# Fitting an antibody Fv to a charged helical face of a nucleotidyl transferase domain

A protein surface rich in lysine and aspartate poses a chemical problem: water already solvates these groups well, so a binder must compensate for the water it displaces while also fitting the nonpolar patches between them. The site considered here, on a bacterial polymerase nucleotidyl transferase domain-containing protein, presents such a mixture along a helix and at the nearby chain ends. All structures and outcomes described come from computational prediction rather than laboratory measurement.

Target sequence: MDWLTSEEIKAIGDFKKGVSHGLGENLKRLRLFGSKARGDYERESDLDVLVLVSERSYKIDRQITDVSADVMCEYLVRVSPFILTEEQYNMLKSLERRIIRDIEEEGVDL

Starting Fv: VH: QVQLQQSGAELVKPGASVKISCKASGYTFTGYFMNWVKQRPGKGLEWIGQIHPKNGETNYNGKFKGKATLTADKSSSTAYMQFSSLTSEDSAVYFCARDKTKYYGMFGYWGQGTTLTVSS VL: DIQMTQTTSSLSASLGDRVSISCRASQDILYDLNWYQQKPDGTVKLLIHYALVLDSGVPSRFSGSGFGTDYSLTITNLEQEDIATYFCQQDHGSPLTFGAGTKLEIK

Backbone model:
């Protein structure tokens, strides 16, 4: 994570803590991916974060997006959660979708 | 500025109970967990538990369940830790510490410590 | 419980030196590590959080590094005020746990 700004690292840390607190054991994995994980980003790029969960609901999605909004208000850093259940993740992986390859090959576990 | 002011040193006998206070100022008391930490020379630091003053929610280190009781008084902005059945193993310095943010165990602000001596 | 190990219990160095203090976790804690300074008078201060982030007001000669199970606190250009005991602490899992501390002495 040496290419990230101090504010981006703070934002990632606060996002992780907020989502971990809200979801408890429902949270299975957090993984940074996309241009910020590769180090080849444009200025003002979002932090794309896989949020892997055991269950999804409107309430769970709202909990996650509320944390990303709090982080934006605090640090002016956009965290874009990509929320999947384990079942959805495995389905996309079995279909060899490009997004899953990007996450697995270039991502950084948080 | 955030300040945590702890009660003074205690000298007590084995088997007694003691209640240590931590008075908070400079922030919204009900907005953050208050943590308690034990320090013995050579044993390092041990997290005892935390309390959220808004609703009284507590989380304890299993090692201190049944030994320590955490409470908070919103009207006085004061957190309390009470020990019962004291032994010499409880002799230590005890700190209150507030989380830096509302979400996790990163202790951004510390009280000055309270020395507890349990001696016959 | 996640055990935190600081193998060096005390460390002696000269003013102006660079020192590193190591901390090892019993499992991957994914950067969920904080560093604290305890001065000889007993006062405790947060230095580093999320393994890498300097807390507000902490001098830039302090830095954190590491990942996985292995983390370090580095102090450059040692000053007299850096005489203290340094503790790592994980906030990855409950209970929260600390290393045993590394006492830094100048001379």
């Amino acid at each position: 994570m040496d290419w990230l700004t101090s504010e981006e690292i703070k934002a990632i840390g606060d996002f992780k803590k907020g989502v971990s607190h809200g979801l408890g054991e429902n949270l299975k994995r957090l993984r940074l991916f996309g241009s910020k994980a590769r180090g080849d980003y444009e200025r003002e790029s979002d932090l794309d974060v896989l949020v892997l969960v055991s269950e999804r609901s409107y309430k769970i999605d709202r909990q996650i997006t509320d944390v990303s909004a709090d982080v934006m208000c605090e640090y002016l850093v956009r965290v874009s959660p990509f929320i999947l259940t384990e079942e959805q993740y495995n389905m996309l992986k079995s279909l060899e979708r490009r997004i899953i390859r990007d996450i697995e090959e270039e991502g950084v576990d948080l | 500025q955030v300040q945590l002011q702890q009660s003074g040193a205690e000298l007590v006998k084995p088997g007694a109970s003691v209640k240590i206070s931590c008075k908070a100022s400079g922030y919204t008391f009900t907005g953050y967990f208050m943590n308690w930490v034990k320090q013995r020379p050579g044993k390092g630091l041990e997290w005892i538990g935390q309390i959220h003053p808004k609703n009284g929610e507590t989380n304890y280190n299993g090692k201190f369940k049944g030994k320590a009781t955490l409470t908070a008084d919103k009207s006085s902005s004061t957190a309390y830790m009470q020990f019962s059945s004291l032994t010499s193993e409880d002799s230590a310095v005890y700190f209150c510490a507030r989380d830096k943010t509302k979400y996790y165990g990163m202790f951004g602000y510390w009280g000055q410590g309270t020395t507890l001596t349990v001696s016959s | 419980d996640i055990q935190m190990t600081q193998t060096t219990s005390s460390l002696s160095a000269s003013l102006g030196d660079r020192v590193s203090i190591s901390c090892r976790a019993s499992q991957d804690i994914l950067y969920d590590l904080n560093w604290y300074q305890q001065k000889p008078d007993g006062t405790v201060k947060l230095l580093i959080h999320y393994a890498l982030v300097l807390d507000s007001g902490v001098p830039s000669r302090f830095s954190g590094s590491g990942f996985g199970t292995d983390y370090s606190l580095t102090i450059t250009n040692l000053e007299q005020e850096d005489i203290a005991t340094y503790f790592c602490q994980q906030d990855h899992g409950s209970p929260l746990t600390f290393g045993a501390g590394t006492k830094l002495e100048i001379k």

Numbering is sequential along each chain. Binder residues carry the prefix VH or VL, and unprefixed residues belong to the target. Each variant is made from, and compared with, the best design so far, called the template.

In the starting model, VL D32 and VL D91 form salt bridges with K16 and K17, and VH K102 forms one with D70. VL Y50 lies along the helix from I9 to K16, while VH Y103 rests against K17, G18 and H21.

## The VL loops and the target's chain ends

The first variant, VL V53->F in CDR-L2, scores below the template. Valine sits against I9 and K10, whereas the phenylalanine variant yields no reliable pose. The ring may be too large for this spot, though there are no new contacts from which to judge.

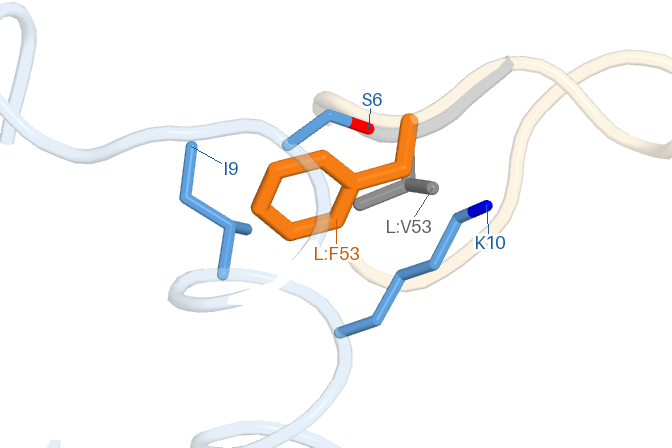
VL V53->F is laid onto the earlier design's pose near S6, I9 and K10, with the old side chain gray, the new one orange and target residues blue. The close-ups each come from a single predicted structure, whose polar contacts are dashed; the text counts only contacts that most of the models share.

Pairing VH Y104->Q in CDR-H3 with VL L30->T in CDR-L1 gives a variant that scores above the template and replaces it. VH 104 only grazes K17 in either form. Threonine preserves leucine's backbone hydrogen bond to K16 and its contact with L110, and adds another hydrogen bond to K16. That bond is a plausible source of the gain, but the edits are not tested separately.

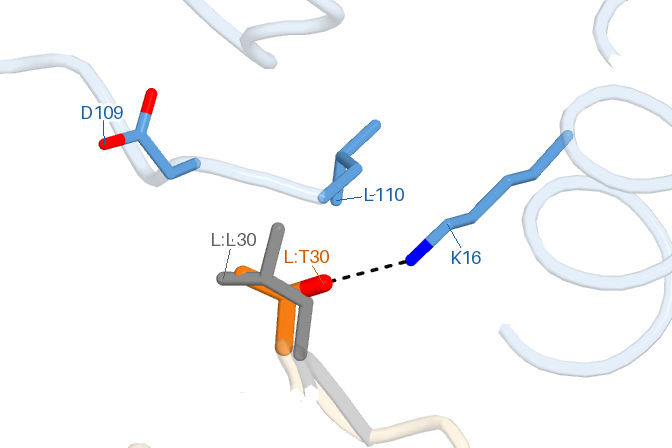
VL L30->T is shown with K16, D109 and L110.

With VL L52->R in CDR-L2, the design scores above the template, and the arginine is carried forward. Leucine touches only I9. Arginine retains that contact, forms a salt bridge with D2 and hydrogen-bonds to the backbone of M1 and L4, as suits a long cation with several donor groups. The pose also shifts: VH E57 bonds to H21, VH K102 pairs with D70, VH Y103 trades H21 for D14, and VL T30 loses its bonds to K16. The benefit may therefore be partly indirect.

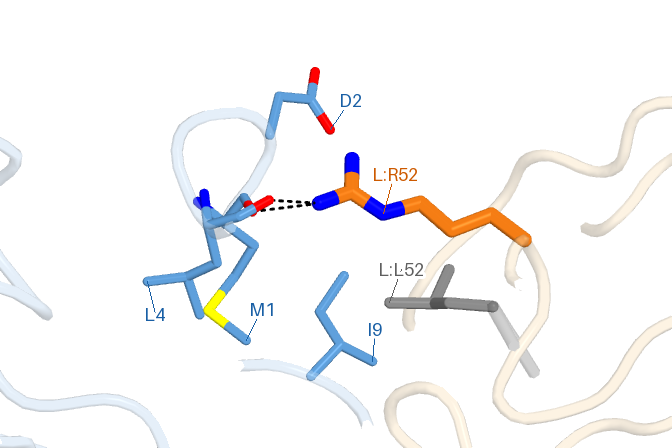
VL L52->R is shown with M1, D2, L4 and I9.

## The helix face and its flanks

The combination of VH T101->K in CDR-H3 and VL V53->L scores far below the template. Where threonine scarcely reaches D14 and Y75, lysine forms salt bridges with D14 and E74 and a hydrogen bond to Y75. Leucine, however, keeps only S6 and K10 of valine's partners, losing I9. The VH E57 bond to H21 and the VH K102 bridge to D70 also disappear. Neither edit can be blamed alone, but new salt bridges evidently do not guarantee a better design.

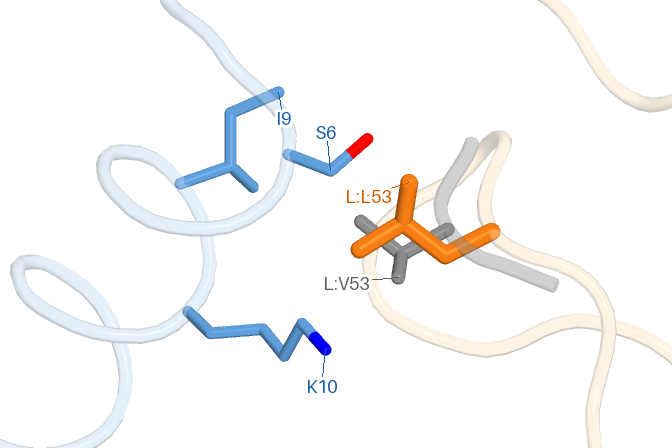
VL V53->L is shown with S6, I9 and K10.

VL Y50->V, in CDR-L2, scores far below the template. The tyrosine covers I9, K10, G13 and K17 and hydrogen-bonds to D14, while the valine variant cannot be placed with confidence. Valine probably lacks both the reach and the polar tip needed here.

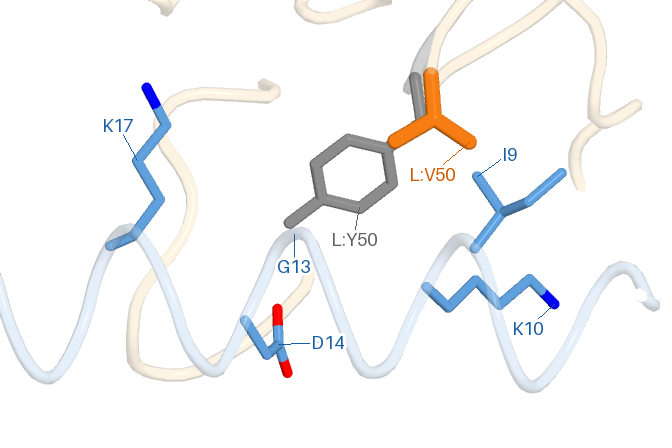
VL Y50->V is shown with I9, K10, G13, D14 and K17.

The variant carrying VL T30->D also scores far below the template. Threonine rests on L110, and aspartate leaves no dependable pose. Although K16 is close, so is D109, and an added carboxylate may be repelled by this acidic end of the chain.

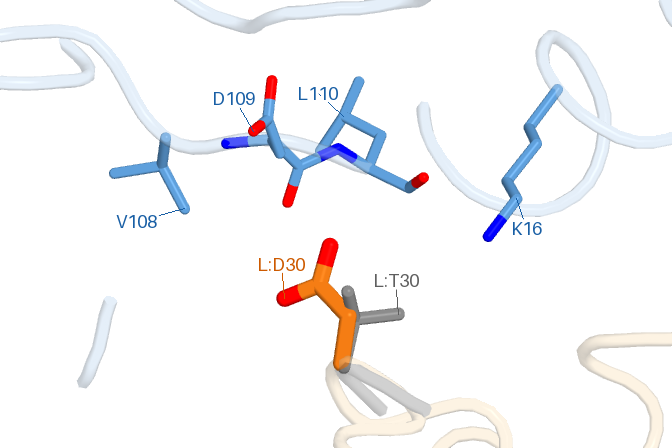
VL T30->D is laid onto the earlier design's pose beside K16, V108, D109 and L110.

VH Q104->Y, restoring the starting residue, scores above the template and is kept. Both residues make a backbone hydrogen bond to K17, but tyrosine also lies against K17 and H21, while VH M106 loses its contact with K17. In the shifted pose, the ring seems to find useful surface. This suggests that threonine drove the earlier paired gain, although the context has since changed.

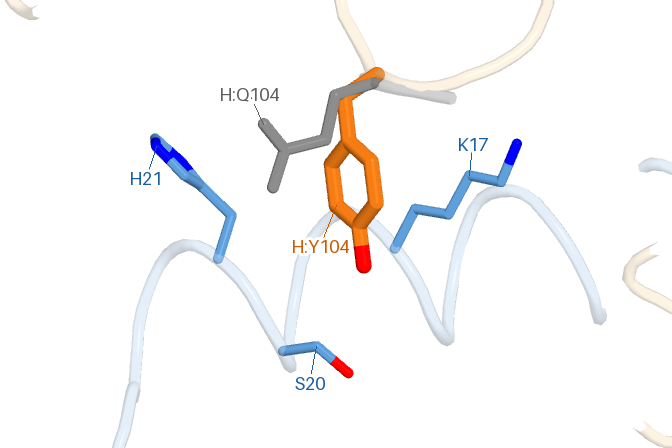
VH Q104->Y is shown with K17, S20 and H21.

VL H92->E, in CDR-L3, scores about level with the template, so histidine stays. A hydrogen bond to K16 becomes a salt bridge. Because VL D32 already pairs with that lysine, another acid may add little.

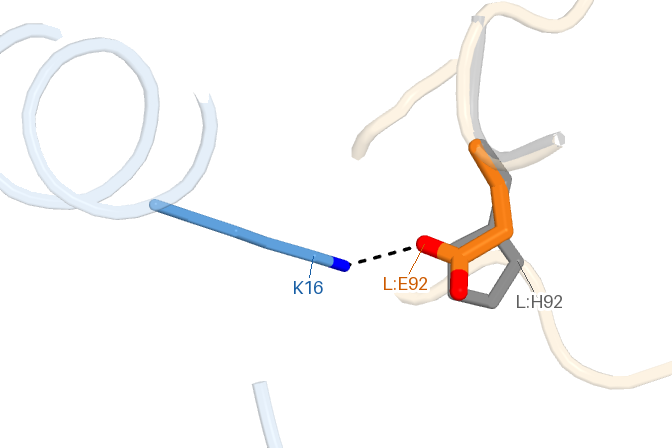
VL H92->E is shown with K16.

The edit VL Y50->F scores far below the template. Tyrosine hydrogen-bonds to D14 and to the backbone of G13 and D14, whereas phenylalanine makes no such bonds and touches only I12 and G13. The pose moves, and VH contacts with H21, D70 and D14 are lost. Since only a hydroxyl is removed, that group appears to hold the ring, and perhaps the whole Fv, in register.

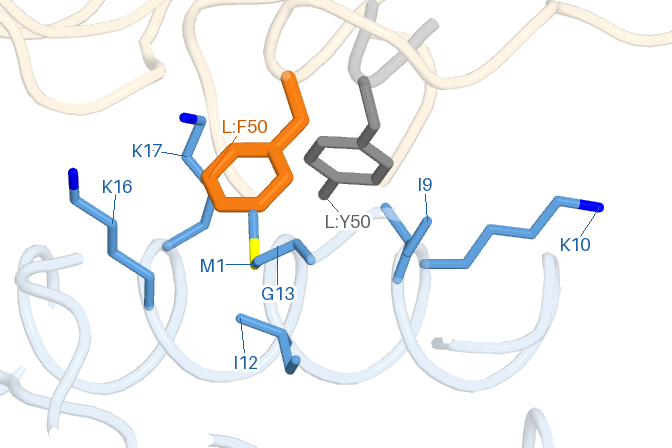
VL Y50->F is shown with target residues including I9, I12, G13 and K17.

## CDR-H3 and the neighbouring VL contacts

Together, VH Y103->S and VH Y104->M score far below the template. VH Y103 covers D14, K17 and G18, but serine only brushes K17. Methionine keeps the backbone bond to K17 without the ring's packing on K17 and H21, and VH K102 disengages from D70. The loss of aromatic surface is a likely cause, though each edit's share is unknown.

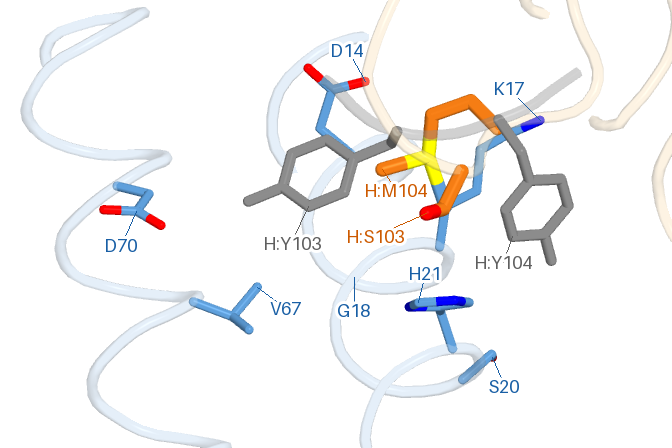
VH Y103->S and VH Y104->M are shown with target residues including D14, K17, G18, H21 and D70.

For VL T30->H, the variant scores below the template. Threonine, which in this template again bonds to K16, gives way to a ring that contacts D109 and L110 and bonds to the L110 backbone. The hydrogen bonds to K16 from both VL 30 and VL H92 are lost. Taken with the aspartate result, this suggests a preference for a small, neutral partner for K16.

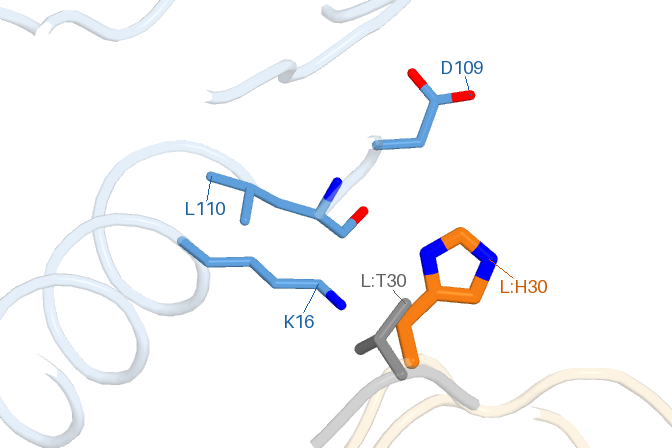
VL T30->H is shown with K16, D109 and L110.

VH M106->N, in CDR-H3, scores below the template as well. Methionine is only marginally in contact with D14 and K17, asparagine is equally marginal at K17, and VH Y103 gains a hydrogen bond to D70. These contacts do not explain the decline.

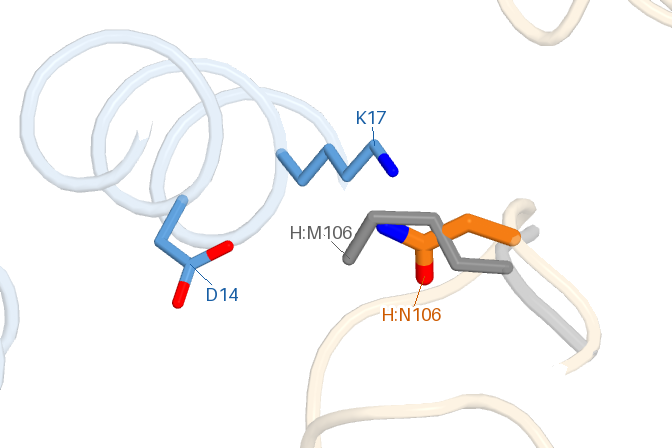
VH M106->N is shown with D14 and K17.

A variant combining VH Y103->F with VL D32->N in CDR-L1 scores below the template. Phenylalanine retains the contacts with D14, K17 and G18 and adds V67, while asparagine gives up the salt bridge to K16. New contacts to K17 from VL Y50 and VL D91 apparently do not compensate. The missing charge is the likelier cause, but it is not isolated.

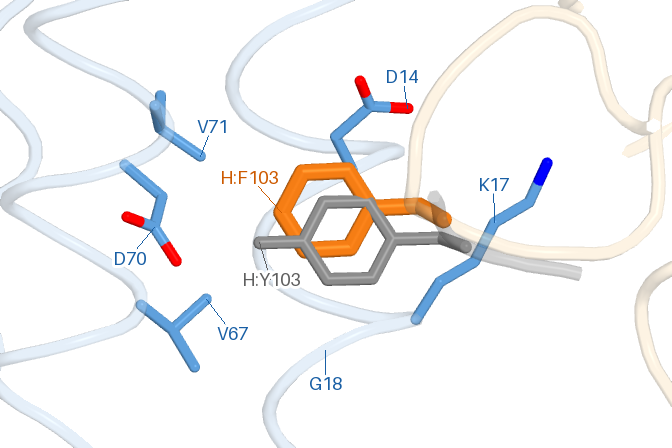
VH Y103->F is shown with target residues including D14, K17, G18 and V67.

Introducing VL V53->H yields a design that scores far below the template. Histidine hydrogen-bonds to S6 and still touches K10, but loses valine's contact with I9, and neighbouring VL R52 loses its bond to M1. Every replacement tried here is larger than valine, which suggests that space is limited.

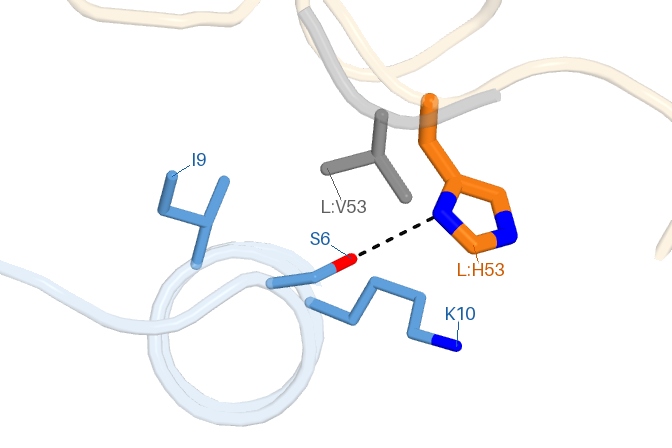
VL V53->H is shown with S6, I9 and K10.

VH Y104->V scores below the template. The backbone bond to K17 survives, but the packing on K17 and H21 goes, as does the VH E57 bond to H21. Like glutamine and methionine, valine seems unable to supply the ring's broad surface in this pose.

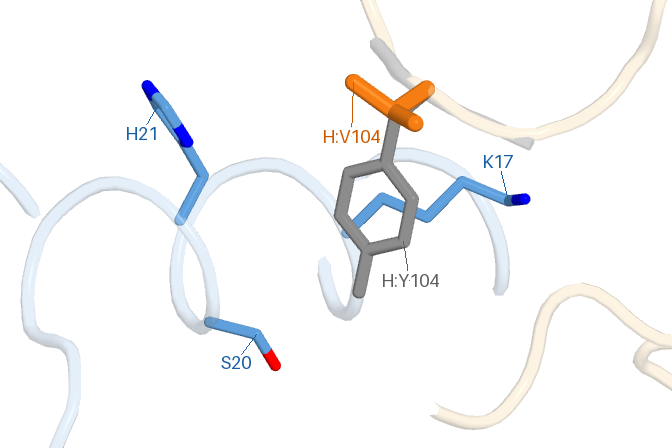
VH Y104->V is shown with K17, S20 and H21.

VL Y31->F, in CDR-L1, scores above the template and is adopted. Tyrosine touches M1 and I9, while phenylalanine extends this to I12, G13 and L110, and VH M106 regains K17. Unlike VL Y50, this tyrosine makes no hydrogen bond to the target, so removing its hydroxyl probably lets the ring settle into the nonpolar patch.

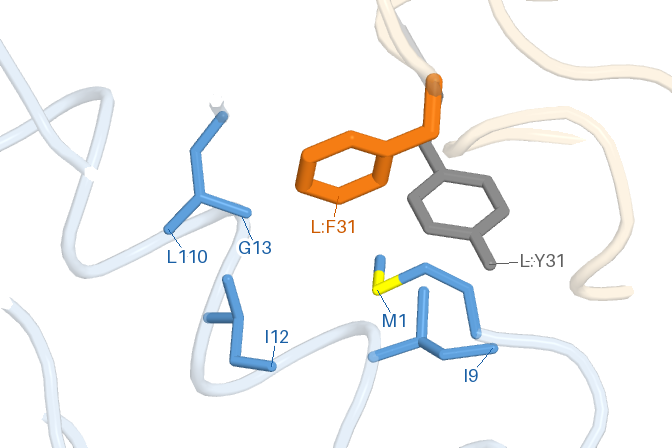
VL Y31->F is shown with M1, I9, I12, G13 and L110.

## The assembled interface

This last variant is the best overall. It scores far above the starting design and has a confidently predicted interface. It carries VL L30->T, VL Y31->F and VL L52->R, with VH back at its original sequence.

Final Fv: VH: QVQLQQSGAELVKPGASVKISCKASGYTFTGYFMNWVKQRPGKGLEWIGQIHPKNGETNYNGKFKGKATLTADKSSSTAYMQFSSLTSEDSAVYFCARDKTKYYGMFGYWGQGTTLTVSS VL: DIQMTQTTSSLSASLGDRVSISCRASQDITFDLNWYQQKPDGTVKLLIHYARVLDSGVPSRFSGSGFGTDYSLTITNLEQEDIATYFCQQDHGSPLTFGAGTKLEIK

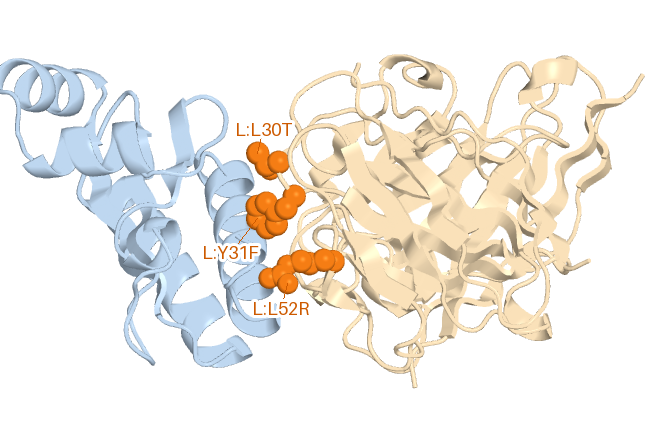
The final complex is shown with the target pale blue, the binder pale orange and side chains that differ from the start as orange spheres.

The predictions favor aromatic rings matched to their surroundings: tyrosine at VL 50 to bond with G13 and D14, phenylalanine at VL 31 against M1, I9, I12 and L110, and tyrosine at VH 104 over K17 and H21, probably supported by a ring at VH 103. They also favor arginine at VL 52 for D2 and the N-terminal backbone, compact valine at VL 53, small neutral threonine at VL 30 and, for unclear reasons, methionine over asparagine at VH 106. The modelled salt bridges from VL D32, VL D91 and VH K102 to K16, K17 and D70 persist in the final design and seem worth preserving, although none is tested alone. The changes to avoid, on these predictions, are bulk at VL 53, an acid or imidazole at VL 30, loss of the VL Y50 hydroxyl and removal of the rings at VH 103 and VH 104.